Nanobody design against a mycobacterial TilS substrate binding domain

The nanobody covered a surface of the Mycobacterium TilS substrate binding domain protein made up of two helical stretches rich in alanine and leucine, an exposed strand, and neighbouring loops of small residues. All structures and binding effects described here were predicted by computation, and none is an experimental result.

Target sequence: MREDTDLIDTIAARALTAAAAGSGLDTAALTALPGPVRRRVIRRWLLAGGATGLTDKQIRGVDALVTDWHGQGGVAVGSASRGQRLFAGRRDCVLSLRLEPVGKPI

Starting nanobody: QVQLQESGGGLVQAGESLRLSCAASGGTSSIKAMGWFRQAPGKEREFVASISSIGVLLYAMDFVKGRFTISRDNSKNTLYLQMNSLKPEDTAVYYCAAARLGYNIGDESNYDYWGQGTQVTVSS

This is the structural model for those sequences.
């Protein structure tokens, strides 16, 4: 039965909408979420950008940009777009998502 | 059924700004993402920027670094691309596109509806 999963997905979708309005993904809105919900929001966000092959390590890496920010670099993930990759980064209090060619220096 | 109409293109000098608009009409409630693509002479069409119906933003790295901003006015079903500090290499036909799926919003193959394009020419 997937009833609990459907409810959690609905909660995460609403939270993503609230956090994504306007300027990218607002880290303050994300910090307010319980960890499991926040990581589902991050996963949905990355998938919307075309992420493929997401691992728990990559999702935790993006989560650390929210919960353990100290100016570190972002996270590269695979993309469904041929020859491209997604890069999830943080600037100030906003997570950003960019599509860039594979093999370009970070 | 969905129809997209671009406007705001034209001839400008390097360093100037243009704002492109794209008005969507017809079954627009089915649209989950809108984006801008461009095709320069002799080149393949390439992704510029997109936004999903829930506000997820995606930019192509080289174009977005401080010069281009995508936005959408949901009340008017209109997509915008603000292009500042234009360079001759930005010369292209710019296309508005719309998708019924809000996932993988940087991939041209996921876009179901396309405008006719608007020419942007940046002279040095």
């Amino acid at each position: 039965m997937r009833e609990d999963t459907d409810l959690i997905d609905t909660i995460a979708a609403r939270a993503l909408t609230a956090a994504a309005a306007g300027s990218g993904l607002d880290t303050a809105a994300l910090t307010a979420l319980p960890g499991p919900v926040r990581r589902r929001v991050i996963r949905r966000w990355l998938l919307a950008g075309g992420a493929t092959g997401l691992t728990d390590k990559q999702i935790r890496g993006v989560d650390a940009l929210v919960t353990d920010w100290h100016g570190q670099g972002g996270v590269a993930v695979g993309s469904a777009s041929r020859g491209q990759r997604l890069f999830a980064g943080r600037r100030d209090c906003v997570l950003s998502l960019r599509l860039e060619p594979v093999g370009k220096p970070i | 059924q969905v129809q997209l109409q671009e406007s705001g293109g034209g001839l400008v000098q390097a360093g100037e700004s243009l704002r492109l608009s794209c008005a969507a009409s017809g079954g627009t409630s089915s649209i989950k993402a809108m984006g801008w693509f461009r095709q320069a002479p002799g080149k393949e069409r390439e992704f510029v920027a997109s936004i999903s119906s829930i506000g997820v933003l995606l930019y192509a790295m080289d174009f977005v670094k401080g010069r281009f901003t995508i936005s959408r006015d949901n009340s008017k079903n209109t997509l915008y691309l603000q292009m500042n500090s234009l360079k001759p290499e930005d010369t292209a036909v710019y296309y508005c596109a719309a998708a019924r799926l809000g996932y993988n919003i940087g991939d041209e193959s996921n876009y179901d509806y396309w405008g006719q394009g608007t020419q942007v020419t940046v002279s040095s």

Residues are numbered sequentially along each chain, not by an antibody scheme. In the binder's CDR2, I54 and V56 lay against the helices, L57 met target S23, and L58 rested on the target strand from L97 to L99. Binder Y59 and framework M61 formed backbone hydrogen bonds with target L99, which framework F47 also touched. In CDR3, Y103, N104 and I105 gathered around target A48.

The I54→E variant was predicted to bind much more tightly than the starting design. Isoleucine had touched target L16 and T17. Glutamate kept the L16 contact, gave up T17 and formed a salt bridge with target R44. Pairing with that positive charge probably explained the gain, and this variant became the parent sequence.

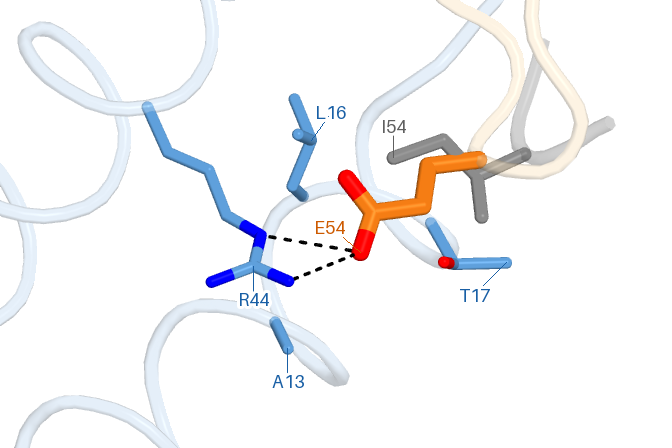
Binder I54→E is shown with target A13, L16, T17 and R44, with the old side chain gray, the new one orange and target residues blue. Dashes in these pictures mark polar contacts in a single prediction; the text counts only contacts that most of the models share.

G55→V + Y59→W + G106→V came out behind the parent sequence in the prediction. The binder shifted, placing V55 against target W45, A48 and G49, W59 against target Q84 and L99 to P101, and V106 against target S81 and L99. Binder V56 lost its helix contacts, which may have outweighed these additions, though no single mutation could be blamed.

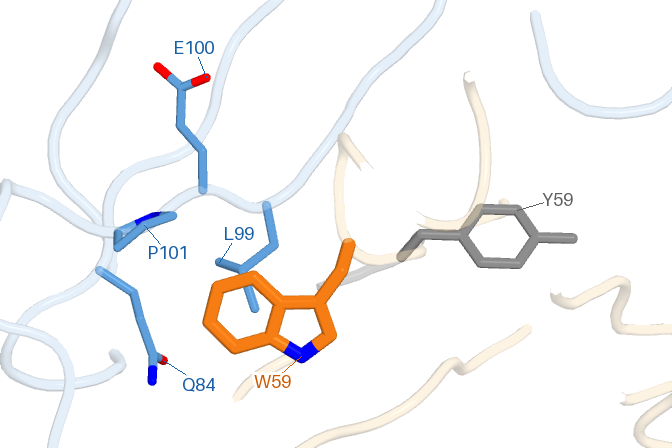
Binder Y59→W is shown with target Q84, L99, E100 and P101, the old binder overlaid on the new pose.

G106→S ranked far lower than the parent sequence. Glycine had only grazed target S81 and L99, whereas serine made a hydrogen bond to S81. The contacts did not explain the loss.

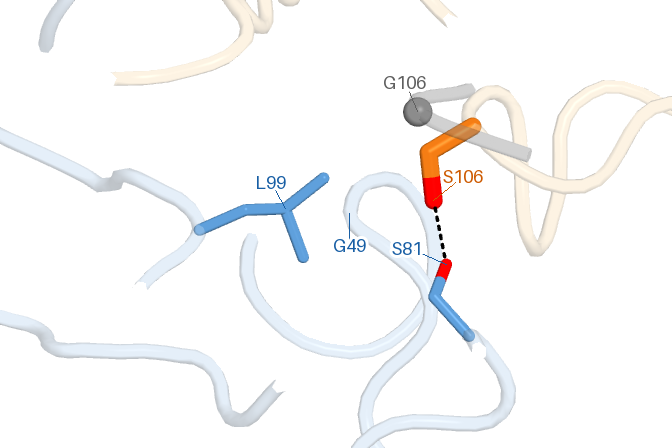
Binder G106→S is shown beside target G49, S81 and L99.

For Y59→M, the predicted effect was strongly negative. Tyrosine had bonded to target L99 through its backbone, and the variant could not be placed reliably on the target. Methionine has the same backbone groups, so the ring may have helped support the local conformation.

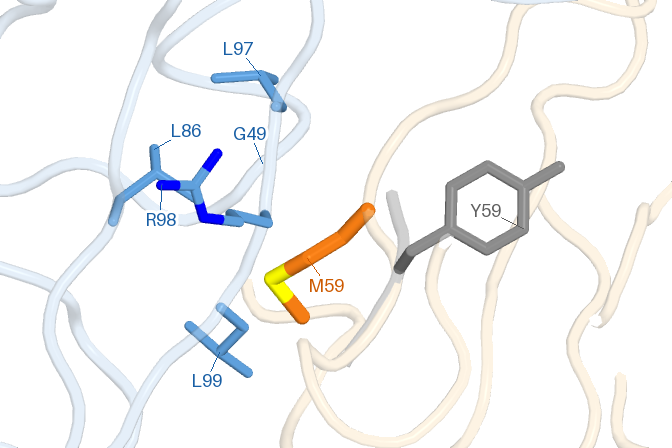
Binder Y59→M is overlaid on the earlier pose near target L86, L97, R98 and L99.

L58→V was predicted to bind more weakly. Valine still touched target L97 and L99 but lost R98, while binder Y59 gained a backbone hydrogen bond to target L97. The longer reach of leucine seemed to suit this strand better.

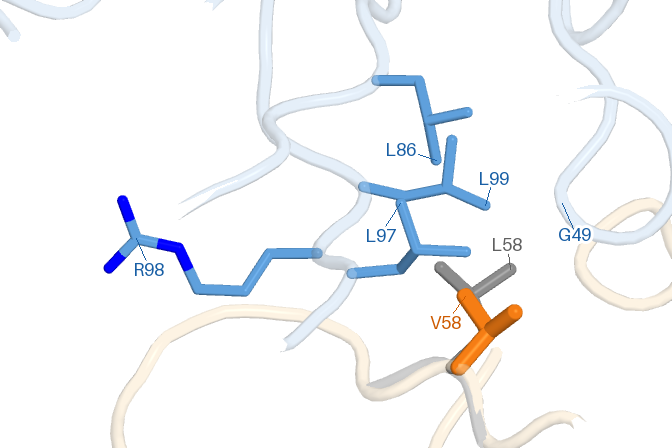
Binder L58→V is shown with target L86, L97, R98 and L99.

Y59→N came out far behind in the prediction. No dependable pose remained in which to look for the backbone bond to target L99. A small polar amide apparently could not stand in for tyrosine.

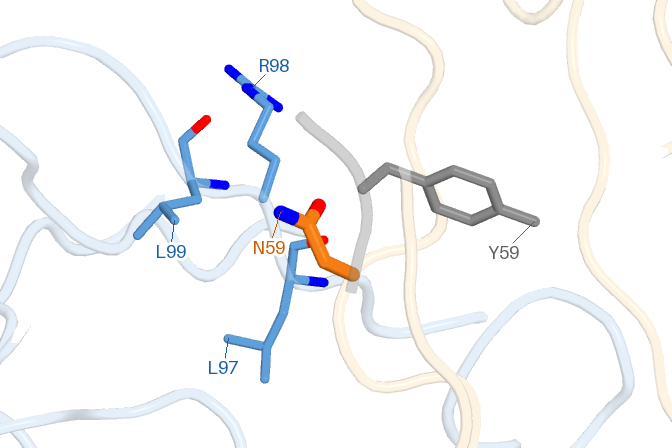
Binder Y59→N is overlaid on the earlier pose beside target L97, R98 and L99.

N104→Y ranked much lower. Asparagine had made backbone hydrogen bonds to target L47 and A48 and rested on G50, but the variant's placement was uncertain. A bulky ring may have been hard to fit where the two backbones ran so close.

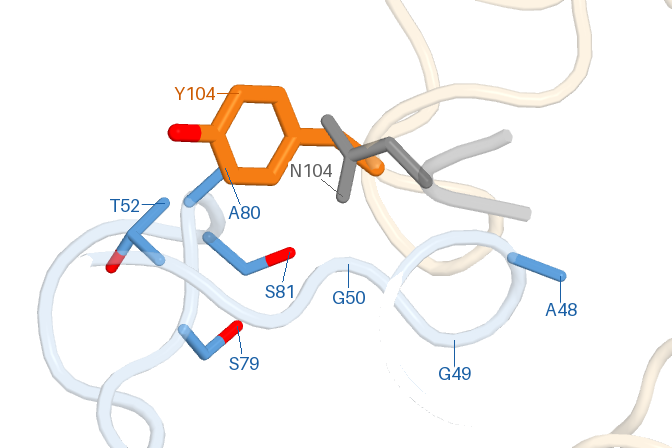
Binder N104→Y is overlaid on the earlier pose near target A48 to G50 and S79 to S81.

E54→I + L57→P + N104→G was predicted to bind far more weakly, and its pose was unreliable. It removed the charge paired with target R44, put proline at the contact with target S23, and made the backbone beside target L47 and A48 more flexible. Any of these could have contributed.

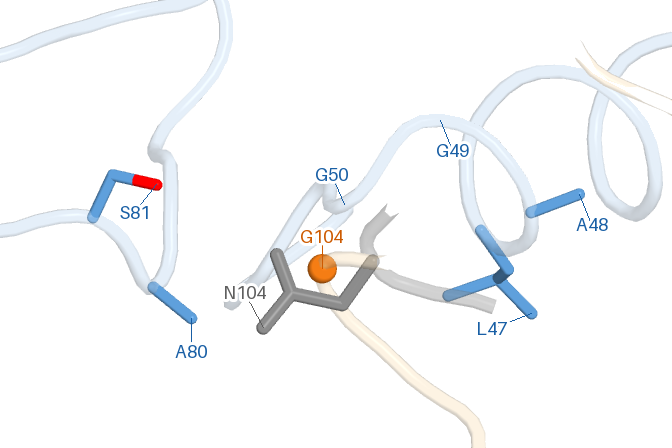
Binder N104→G is shown with target L47 to G50, A80 and S81.

The predicted effect of G102→F + Y103→D + I105→N was strongly negative. In the parent sequence, G102 grazed target A48, Y103 lay on target L47, and I105 bonded to the backbone of A48. The variant had no trustworthy placement, perhaps because added bulk and polarity together disturbed how CDR3 met this nonpolar helix end.

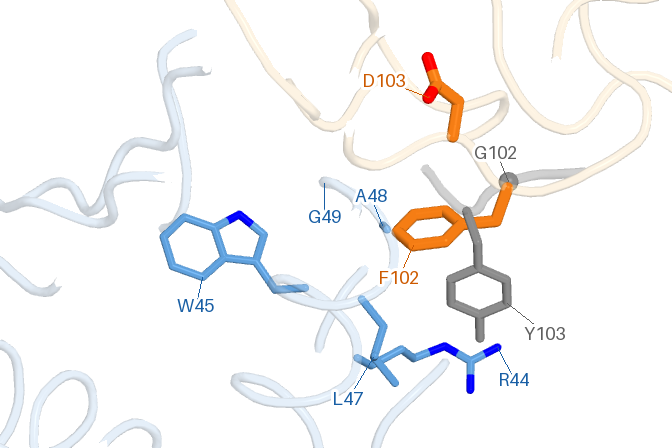
Binder G102→F and Y103→D are overlaid on the earlier pose near target R44, W45, L47 and A48.

G55→M + L57→Y + G106→I ranked far lower. The original residues had sat near target A20, S23 and S81, respectively, and the new complex was too uncertain to interpret. Every replacement was larger, making crowding a plausible cause.

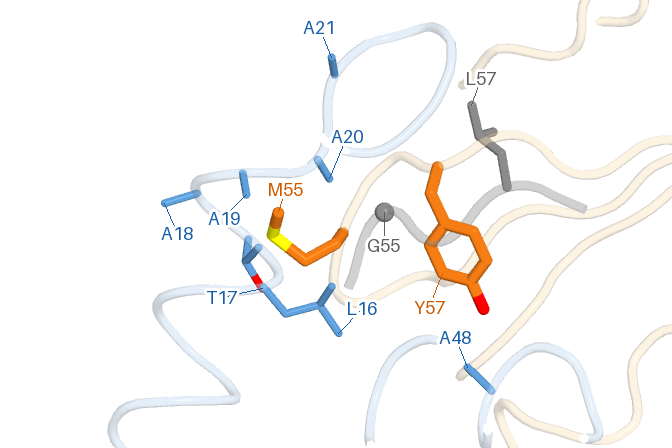
Binder L57→Y and G55→M are overlaid on the earlier pose near target L16 to A21 and A48.

G106→H came out far behind in the prediction. Where glycine had made little contact, histidine formed hydrogen bonds to target S79 and the G49 backbone and touched G50 and L99. These added contacts did not account for the result.

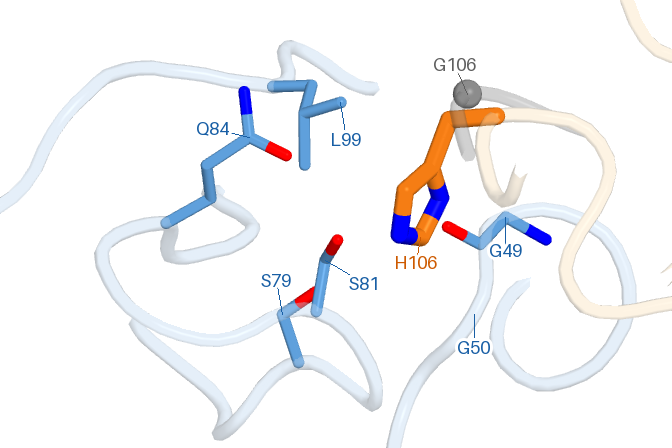
Binder G106→H is shown with target G49, G50, S79, S81 and L99.

D107→G was predicted to bind much more weakly. Aspartate had only brushed target A80 and S81, yet its replacement left the pose unresolved. It may have mattered more for the shape of CDR3, which glycine could loosen, than for direct contact.

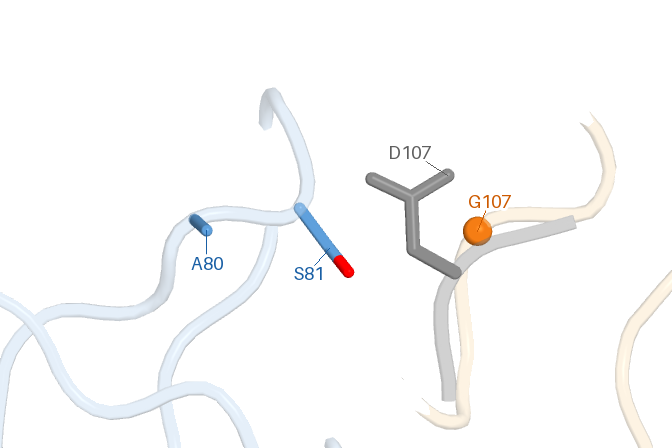
Binder D107→G is overlaid on the earlier pose beside target A80 and S81.

L57→I + Y103→E + G106→L ranked much lower. Binder L106 settled against target G49, L86 and L99, but I57 now only skimmed target S23, as E103 did target L47. Either those looser contacts or the bulk at position 106 could have been responsible.

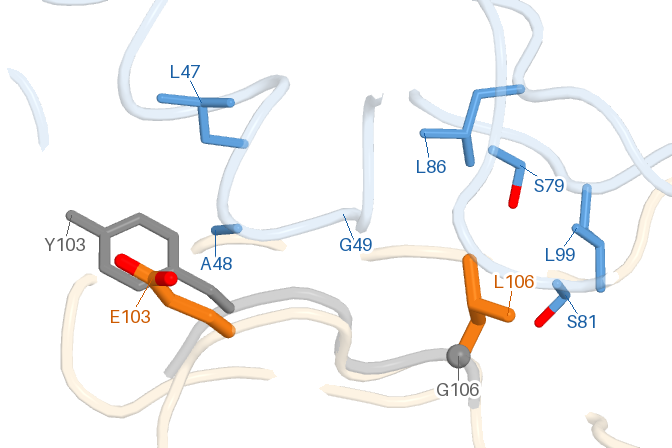
Binder G106→L and Y103→E are shown with target L47, A48, G49, L86 and L99.

For Y59→W alone, the predicted effect was strongly negative. The arrangement that held tyrosine against the backbone of target L99 gave way to an uncertain pose. Taken with methionine and asparagine, this suggested a need for tyrosine's particular shape or hydroxyl, beyond simply an aromatic ring.

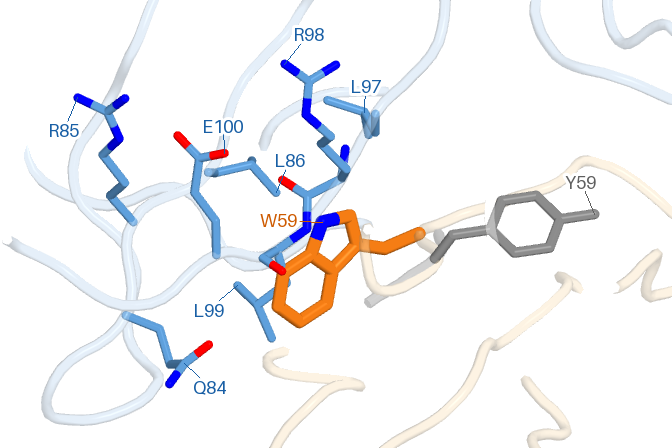
Binder Y59→W is overlaid on the earlier pose near target Q84 to L86 and L97 to E100.

L57→V + Y103→I + G106→S was predicted to bind more tightly and became the parent sequence, with E54 retained. Binder V57 and I103 kept the contacts with target S23 and L47, and S106 formed a hydrogen bond to target S81. Elsewhere, binder E54, M61 and I105 gained packing against target A13, L99 and A48, respectively, while binder Y59 and M61 lost their backbone bonds to L99. Since G106→S alone had ranked far lower, its effect seemed to depend on one or both accompanying mutations, perhaps because smaller side chains let the loops settle differently.

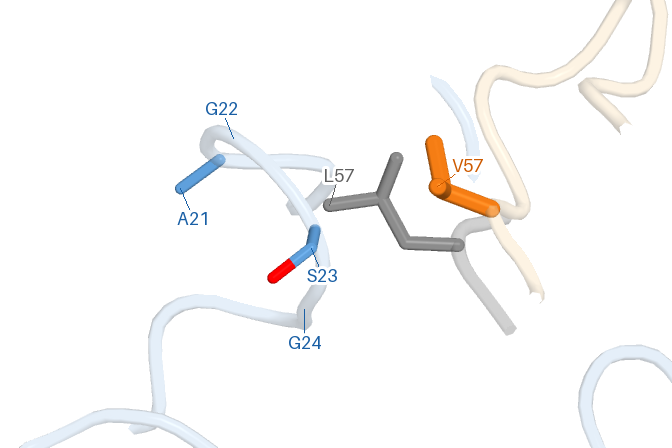
Binder L57→V is shown beside target A21, G22, S23 and G24.

S106→A came out behind this new parent sequence in the prediction. Alanine lost the hydrogen bond to target S81 and only grazed L99. Binder E54 and M61 also lost some packing, although binder L58 reached target L86. The serine hydroxyl therefore appeared useful in this background.

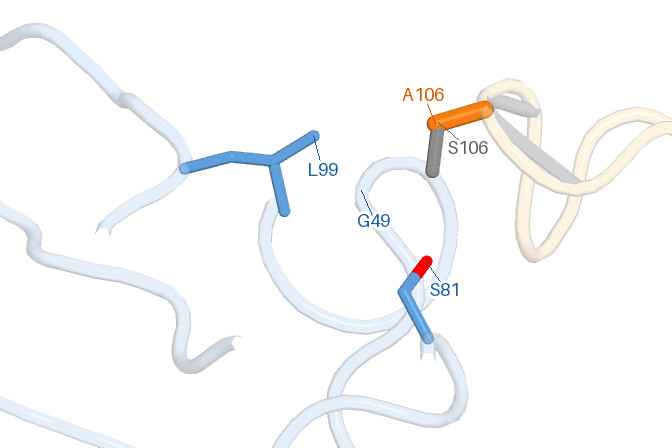
Binder S106→A is shown with target G49, S81 and L99.

I103→D ranked lower. Aspartate still touched target L47, but binder M61 exchanged its contacts with target L99, E100 and P101 for R98. A charged group was probably a poorer partner for leucine, and the changes along the strand may have added to the cost.

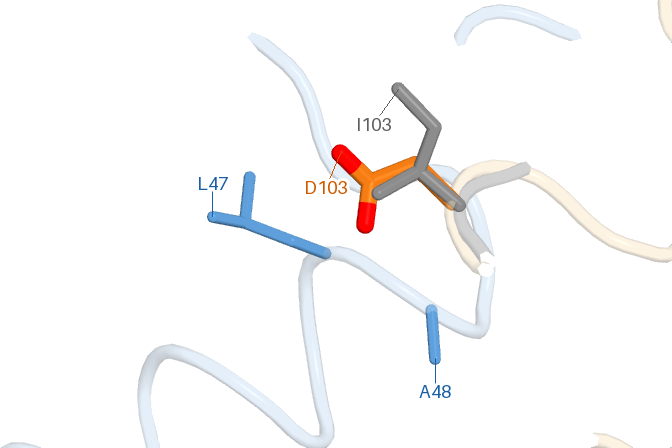
Binder I103→D is shown beside target L47 and A48.

E54→Y + V57→I + L58→M was predicted to bind far more weakly, with no reliable pose. Tyrosine could not retain the salt bridge to target R44, a likely cost, but the mutations facing target S23 and the strand could also have contributed.

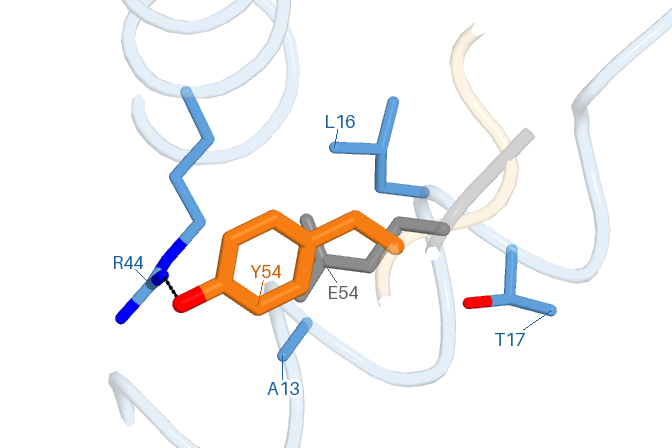
Binder E54→Y is shown with target A13, L16, T17 and R44.

The best design carried I54→E + L57→V + Y103→I + G106→S. It ranked far higher than the starting nanobody, and its interface was predicted with confidence.

Final nanobody: QVQLQESGGGLVQAGESLRLSCAASGGTSSIKAMGWFRQAPGKEREFVASISSEGVVLYAMDFVKGRFTISRDNSKNTLYLQMNSLKPEDTAVYYCAAARLGINISDESNYDYWGQGTQVTVSS

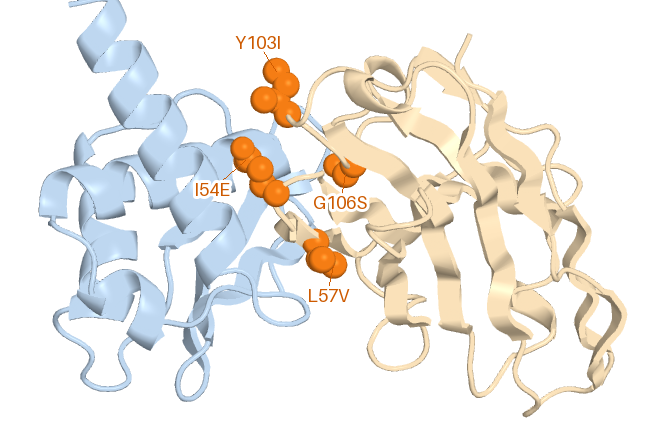
The whole final complex is shown with the target pale blue, the binder pale orange and the side chains that differ from the start as orange spheres.

In CDR2, the predictions favored glutamate at binder position 54 to pair with target R44, followed by nonpolar side chains: V56 against target L16, W45 and A48, V57 beside target S23, and leucine rather than valine at 58 along the strand. Framework F47 and M61 completed the cover over target L99. In CDR3, they favored a nonpolar residue at 103 against target L47, backbone bonds from N104 and I105 to that helix end, and serine at 106 facing target S81, a benefit seen only alongside V57 and I103. They argued against bulky residues at binder positions 104 and 106, negative charge at 103, and replacing Y59 or D107, even though those side chains showed little direct contact with the target.